Interviewer: The target is a UPAR/Ly6 domain-containing protein from Boreoeutheria.

Target sequence: MRGQEQILEKIASKCYFSASTGDELSVDDRHLPEIIQCRTCHIQFPREKCSRGRGLCIAVKEEACTTGKIFKNDGTLWLTFRGCLKNCANVNNIKWSVYLVNFRCCRSHDLCNEDI

Starting nanobody, numbered sequentially along the chain: EVQLVESGGGLVQPGGSLRLSCAASGRTPPIFAMAWFRQAPGQEREFVAGIGFILGNTLYADSVRGRFTNSRDNSKNTLYLQMNSLRAEDTAVYYCAASLVAGFYSLGSEGIYDYWGQGTLVTVSS

Computed backbone of the complex, before any changes:
Amino acid sequence: MRGQEQILEKIASKCYFSASTGDELSVDDRHLPEIIQCRTCHIQFPREKCSRGRGLCIAVKEEACTTGKIFKNDGTLWLTFRGCLKNCANVNNIKWSVYLVNFRCCRSHDLCNEDI
Amino acid sequence: EVQLVESGGGLVQPGGSLRLSCAASGRTPPIFAMAWFRQAPGQEREFVAGIGFILGNTLYADSVRGRFTNSRDNSKNTLYLQMNSLRAEDTAVYYCAASLVAGFYSLGSEGIYDYWGQGTLVTVSS
Repeated sequence: MRGQEQILEKIASKCYFSASTGDELSVDDRHLPEIIQCRTCHIQFPREKCSRGRGLCIAVKEEACTTGKIFKNDGTLWLTFRGCLKNCANVNNIKWSVYLVNFRCCRSHDLCNEDI
Repeated sequence: EVQLVESGGGLVQPGGSLRLSCAASGRTPPIFAMAWFRQAPGQEREFVAGIGFILGNTLYADSVRGRFTNSRDNSKNTLYLQMNSLRAEDTAVYYCAASLVAGFYSLGSEGIYDYWGQGTLVTVSS
């Protein structure tokens, strides 16, 4: 709760932002690996391979693998990106310019963000 | 192509303040992050402050934390750096940088920035 609140407060002060979403991060680190590898991709268009920045990052205890999806205002997917994110939380409908951005997080196994 | 133009540099006494601006212009794909870097004579270029545009997350170099504030105008592609409590070691050419890379990575990584300004000189001297 507190870590998600800090993230939301930072977002709300500086960017287009929806404060009402995103509470689904892992709750008990005894069942999660201490360190995992995550897929990176800086730019991936729908139904294509990663266009830029394909690689790996290391998520430590307070980090998770993430996938972000950017939607145009008509609801169609524009871009997907992947990486490691500190205090990652599932958040929907973050407003950015004319776009909406969704985040998903996982820590279950190496490269878990490839499936989300 | 993105063009970045810095302004606001100058000569200031220790303890003083300056505000740098960086305007992005030209034919612009979406910008996902912007940052300030600086380079003092005889030194490597170092990260100062960055801001991610999707989450509004910020990162500051330890040497400037609490003294410098990075911000942007939500309606414009303009990045600002408010520099307070300036010290002689802040003397450098300050560069604005912009990233076209979507993703979560360290804002301090020089390699994510695709476009760079020509720099503006800040001199802090008695």

Designer: Every structure and binding effect here comes from computation rather than measurement.

Interviewer: What does p.Thr58Trp, in the binder's CDR2, do?

Designer: It leaves the design an equally good predicted binder, more or less. Neither version settles reliably on the target, so the large indole has no contact to show for itself. The starting design remains the incumbent.

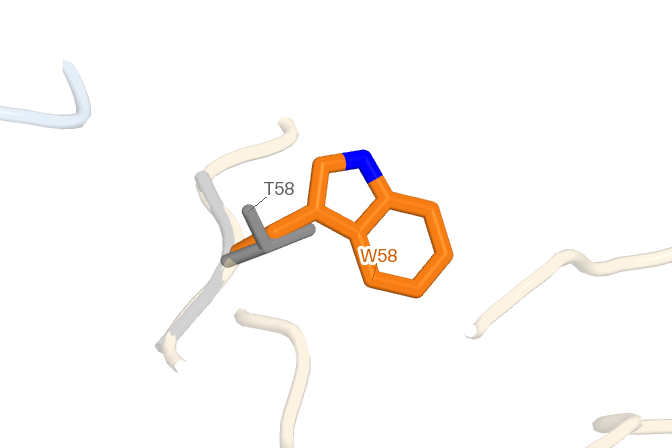
Close-up of p.Thr58Trp, with the old binder laid onto the new pose and no target residue near enough to draw; close-ups show old side chains in gray, new ones in orange and target residues in blue. Each close-up shows one of several predicted models, with close polar atoms joined by dashes; only those that persist from model to model count as bonds in the text.

Interviewer: And p.Ile51Val, also in CDR2?

Designer: Predicted binding is essentially unchanged. Ile51 has no dependable placement against the target, and the smaller valine only grazes the target's Gln4. The swap is not kept.

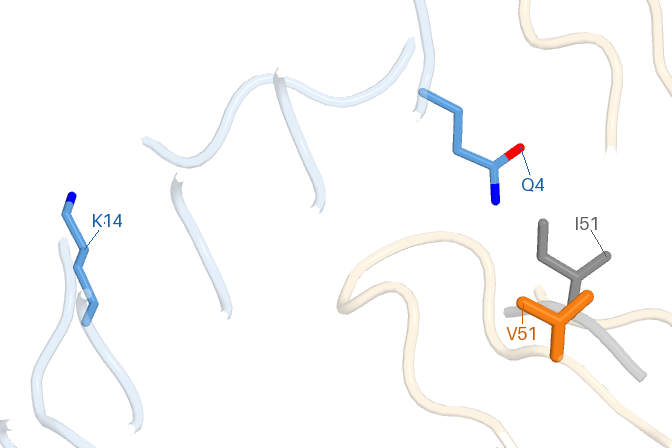
Close-up of p.Ile51Val with the target's Gln4 and Lys14.

Interviewer: How about p.Phe32Tyr + p.Ile51Leu + p.Ile54Val, across CDR1 and CDR2?

Designer: That gives a poorer predicted binder. The swaps add a hydroxyl, move a branch and remove a methyl group, respectively. The docking is uncertain before and after, and this step cannot separate their effects. All three are dropped.

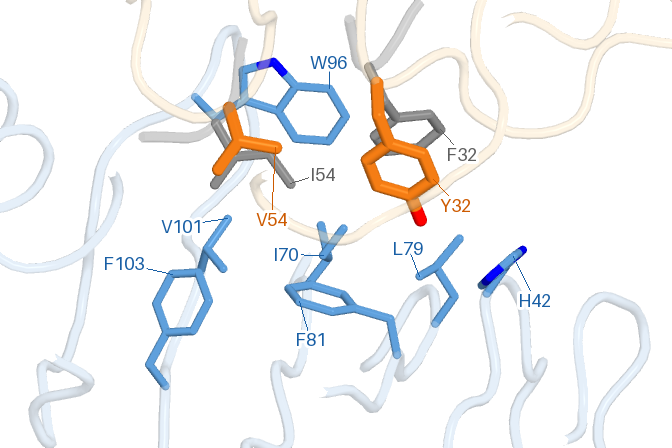
Close-up of p.Phe32Tyr + p.Ile54Val with target residues including Ile70, Phe81, Trp96 and Phe103.

Interviewer: What happens with p.Phe53Val in CDR2?

Designer: The result is a poorer predicted binder. A broad aromatic ring gives way to a small branched side chain, but with neither complex well defined, I cannot point to a lost contact. Phe53 stays.

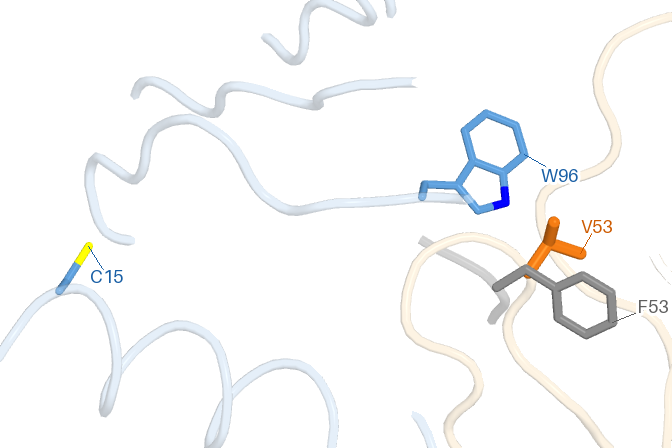
Close-up of p.Phe53Val with the target's Cys15 and Trp96.

Interviewer: And p.Leu55Trp, further along that loop?

Designer: It is a poorer predicted binder too. Tryptophan offers more surface than leucine and needs more room. The docking remains unresolved, so contacts do not explain the loss, and the incumbent stands.

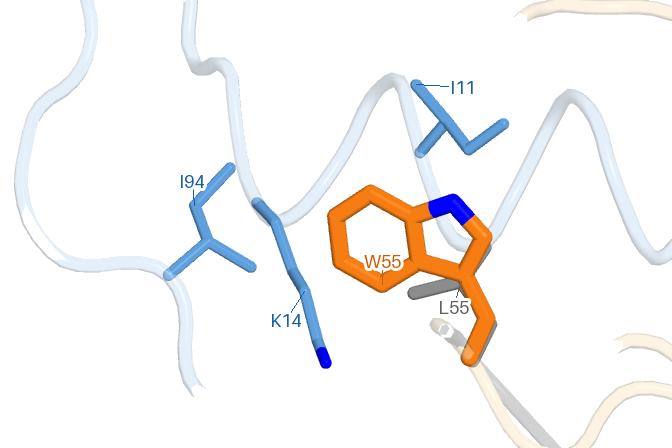
Close-up of p.Leu55Trp, with the old binder laid onto the new pose, showing the target's Ile11, Lys14 and Ile94.

Interviewer: What about p.Phe53Ile?

Designer: Again we get a poorer predicted binder, with no trustworthy placement. Isoleucine and valine are both hydrophobic and both fall short, which suggests this position prefers the size or flatness of the ring. We keep phenylalanine.

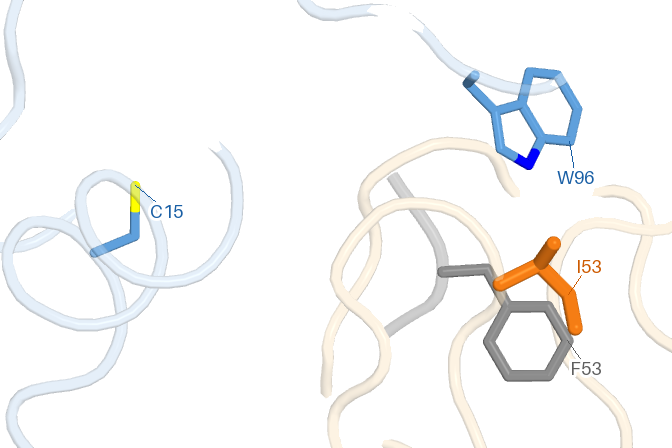
Close-up of p.Phe53Ile with the target's Cys15 and Trp96.

Interviewer: How does p.Gly103Ala, in CDR3, fare?

Designer: It makes a better predicted binder and becomes the incumbent. Where the glycine version has no clear docking, the alanine now rests against His42, on a strand of the target. Its methyl group supplies a little contact surface, and alanine also restricts backbone motion, so it may hold CDR3 in a shape that fits.

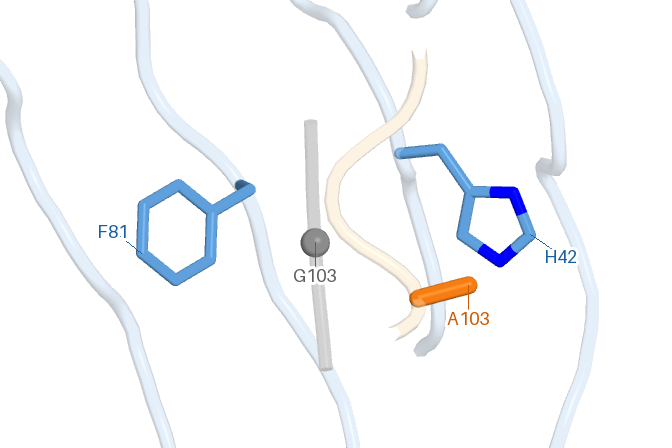
Close-up of p.Gly103Ala with the target's His42 and Phe81.

Interviewer: On that background, what does p.Ile54Val do alone?

Designer: It yields a much poorer predicted binder. In the incumbent, Ile54 of CDR2 nestles against the target's Phe81, Trp96, Val101 and Phe103, a hydrophobic patch on the strands. With valine, the complex no longer has a reliable arrangement. The likely reason is that one missing methyl leaves this patch underfilled. Ile54 is retained.

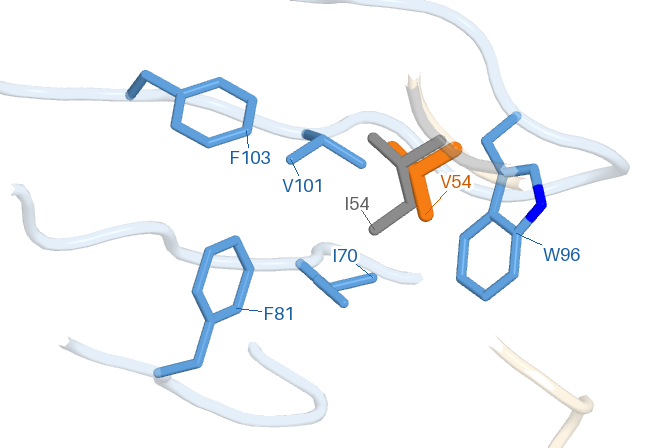
Close-up of p.Ile54Val with the target's Ile70, Phe81, Trp96, Val101 and Phe103.

Interviewer: And p.Val101Arg, in the binder's CDR3?

Designer: That is a poorer predicted binder. The binder's valine lies against the target's His42, Ile43 and Arg52, and with arginine the docking becomes uncertain. A long, positive side chain probably fits badly in a compact site next to another arginine. The valine stays.

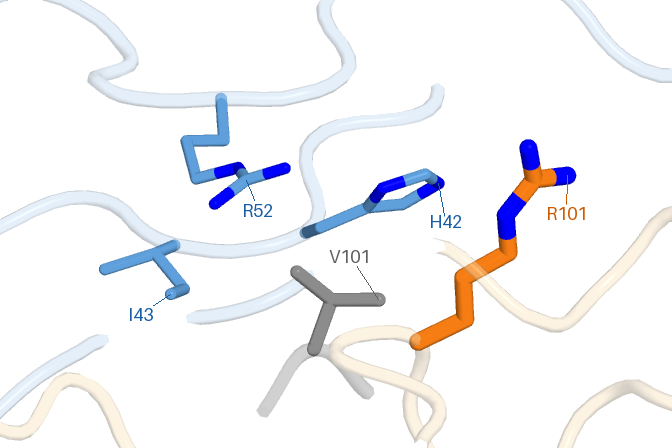
Close-up of p.Val101Arg with the target's His42, Ile43 and Arg52.

Interviewer: What comes of p.Tyr105Trp, in the same loop?

Designer: A better predicted binder, which takes over as the incumbent. The tyrosine leans on the target's Gly83, whereas tryptophan keeps that contact and extends to Thr40, His42 and Arg82. Glycine has no side chain, so it leaves a flat opening on the strand, and the wider indole seems to cover that spot and its surroundings more fully.

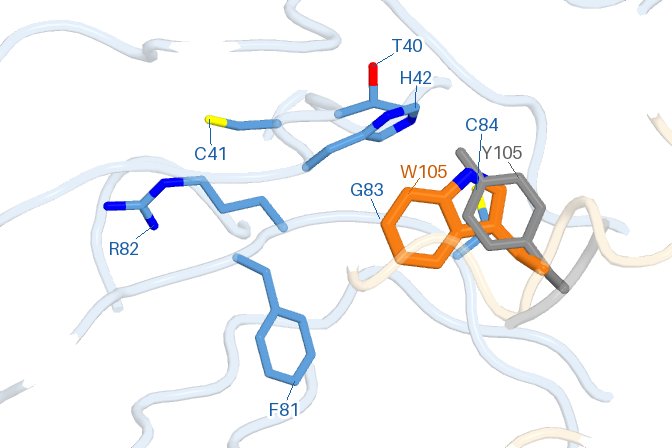
Close-up of p.Tyr105Trp with target residues including Thr40, His42, Arg82 and Gly83.

Interviewer: What about p.Leu55Ile + p.Leu100Gly + p.Gly111Thr, one in CDR2 and two in CDR3?

Designer: Together they make a better predicted binder, and all three are carried forward. Leu55 contacts the target's Leu85 and Phe103, while Ile55 keeps only Phe103. Binder position 100 just brushes the target's Ile43 before and after, as position 111 does Arg52. Elsewhere, the binder's Trp105 picks up the target's Phe81. The loops may be seating differently, but no single swap can take the credit.

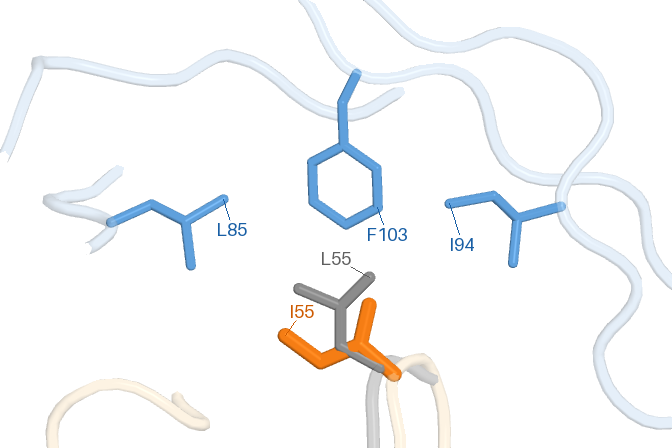
Close-up of p.Leu55Ile with the target's Leu85, Ile94 and Phe103.

Interviewer: And p.Asp114Glu, near the end of CDR3?

Designer: This one is a poorer predicted binder. Both acids form a salt bridge with Arg52, in a target loop, but with glutamate the binder sits differently. Perhaps accommodating the extra methylene displaces other parts of the interface. Aspartate is kept.

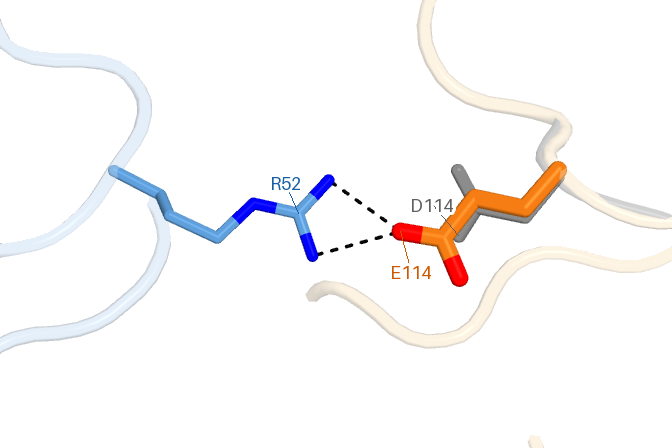
Close-up of p.Asp114Glu, with the old binder laid onto the new pose, showing the target's Arg52.

Interviewer: What does p.Thr58Ala do?

Designer: It is neither a better nor a poorer predicted binder to any clear degree. Neither threonine nor alanine touches the target consistently. Tryptophan also makes little difference on the starting design, so this CDR2 position appears to matter little. The incumbent is unchanged.

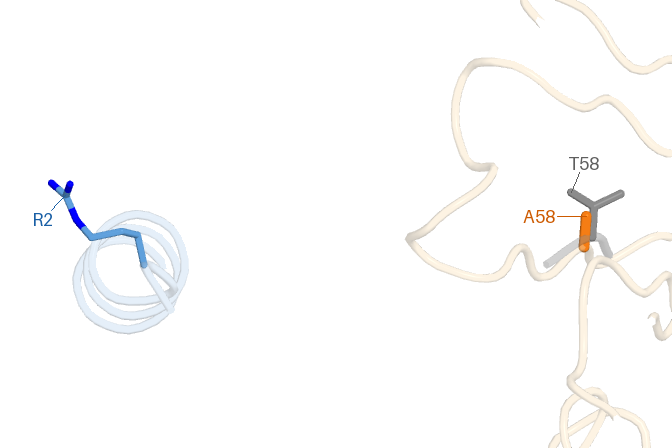
Close-up of p.Thr58Ala with the target's Arg2.

Interviewer: How about p.Ile54Leu?

Designer: That produces a much poorer predicted binder. Leucine still meets the target's Phe81, Trp96 and Phe103, but it loses the target's Val101, and the binder changes position. Leucine has isoleucine's size with different branching, while valine has its branching at a smaller size. Both cost a great deal, so the patch seems to need both features. Ile54 stays.

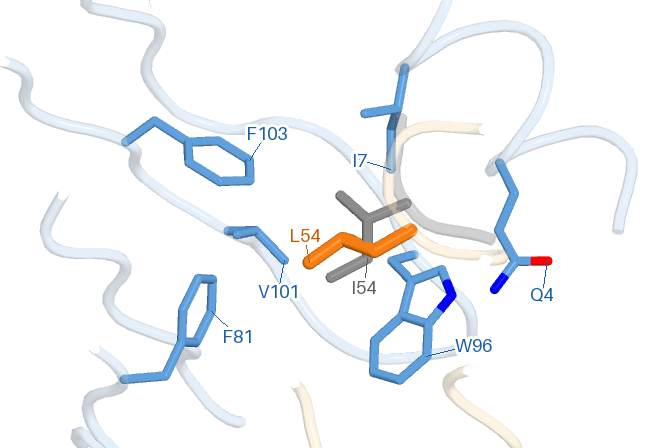
Close-up of p.Ile54Leu, with the old binder laid onto the new pose, showing target residues including Phe81, Trp96, Val101 and Phe103.

Interviewer: And p.Asn57Phe, in CDR2?

Designer: The design becomes a poorer predicted binder. The asparagine has no lasting contact with the target, and phenylalanine merely skims the target's Ala12 while the docking moves. The ring apparently finds too little to bury against to make up for that disturbance, and the swap is discarded.

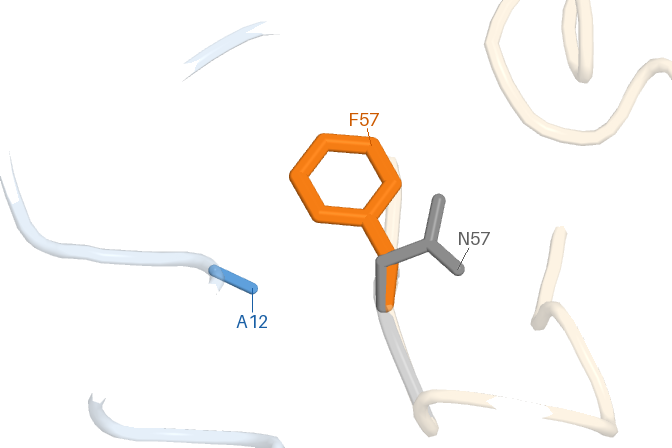
Close-up of p.Asn57Phe, with the old binder laid onto the new pose, showing the target's Ala12.

Interviewer: What happens with p.Ser106Arg, in CDR3?

Designer: It gives a better predicted binder and the new incumbent. Serine makes no consistent contact, and arginine only lightly touches the target's His42. However, the binder's Ala102 gains a backbone-to-backbone hydrogen bond with His42. The benefit may therefore be indirect, with arginine helping the loop line up along that strand.

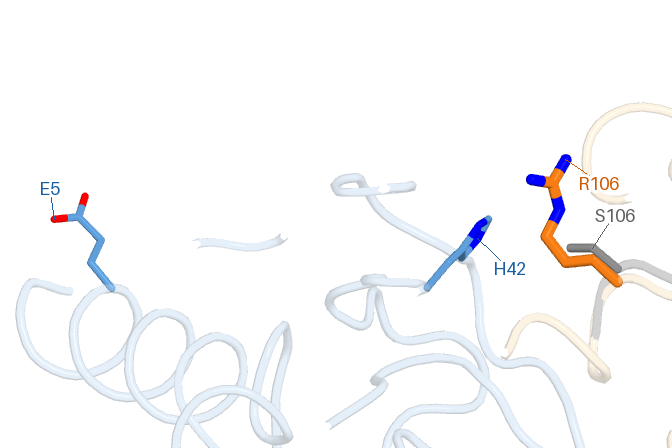
Close-up of p.Ser106Arg with the target's Glu5 and His42.

Interviewer: Which design comes out best overall?

Designer: This incumbent, carrying p.Leu55Ile + p.Leu100Gly + p.Gly103Ala + p.Tyr105Trp + p.Ser106Arg + p.Gly111Thr. It is a far better predicted binder than the start, and its interface is modelled with confidence.

Final sequence: EVQLVESGGGLVQPGGSLRLSCAASGRTPPIFAMAWFRQAPGQEREFVAGIGFIIGNTLYADSVRGRFTNSRDNSKNTLYLQMNSLRAEDTAVYYCAASGVAAFWRLGSETIYDYWGQGTLVTVSS

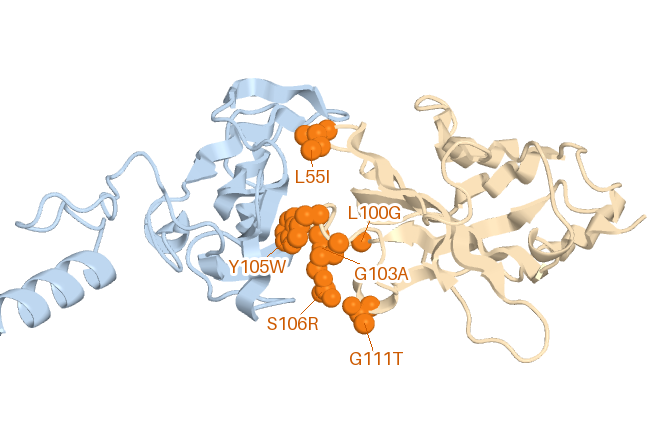
The whole final complex, with the target in pale blue, the binder in pale orange and side chains that differ from the start as orange spheres.

Interviewer: So what does this target want from a binder?

Designer: The predictions favor closely fitted hydrophobic side chains across its strands. In CDR1, Pro30 and Phe32 cover the target's Trp78 and Trp96, also reaching Tyr99 and Ile70, respectively, though neither is varied alone. In CDR2, Phe53 sets a ring against the target's Trp96, and Ile55 meets its Phe103. Ile54 is the most sensitive position tested, apparently needing isoleucine's exact shape against the target's Phe81, Trp96, Val101 and Phe103.

In CDR3, they favor a compact valine at 101, a backbone at Ala102 that can hydrogen-bond to the target's His42, and alanine over glycine at 103. Large aromatics follow, with Phe104 on the target's Phe81 and Phe103, and Trp105 spanning its His42, Phe81, Arg82 and Gly83. Arginine is preferred to serine at 106, and the short acid Asp114 pairs with the target's Arg52.

They disfavor valine or leucine at binder position 54, smaller aliphatic residues at 53, bulky rings at 55 or 57, arginine at 101 and a longer acid at 114. Against this target, even a chemically conservative swap can be costly in the predictions when it changes the fit.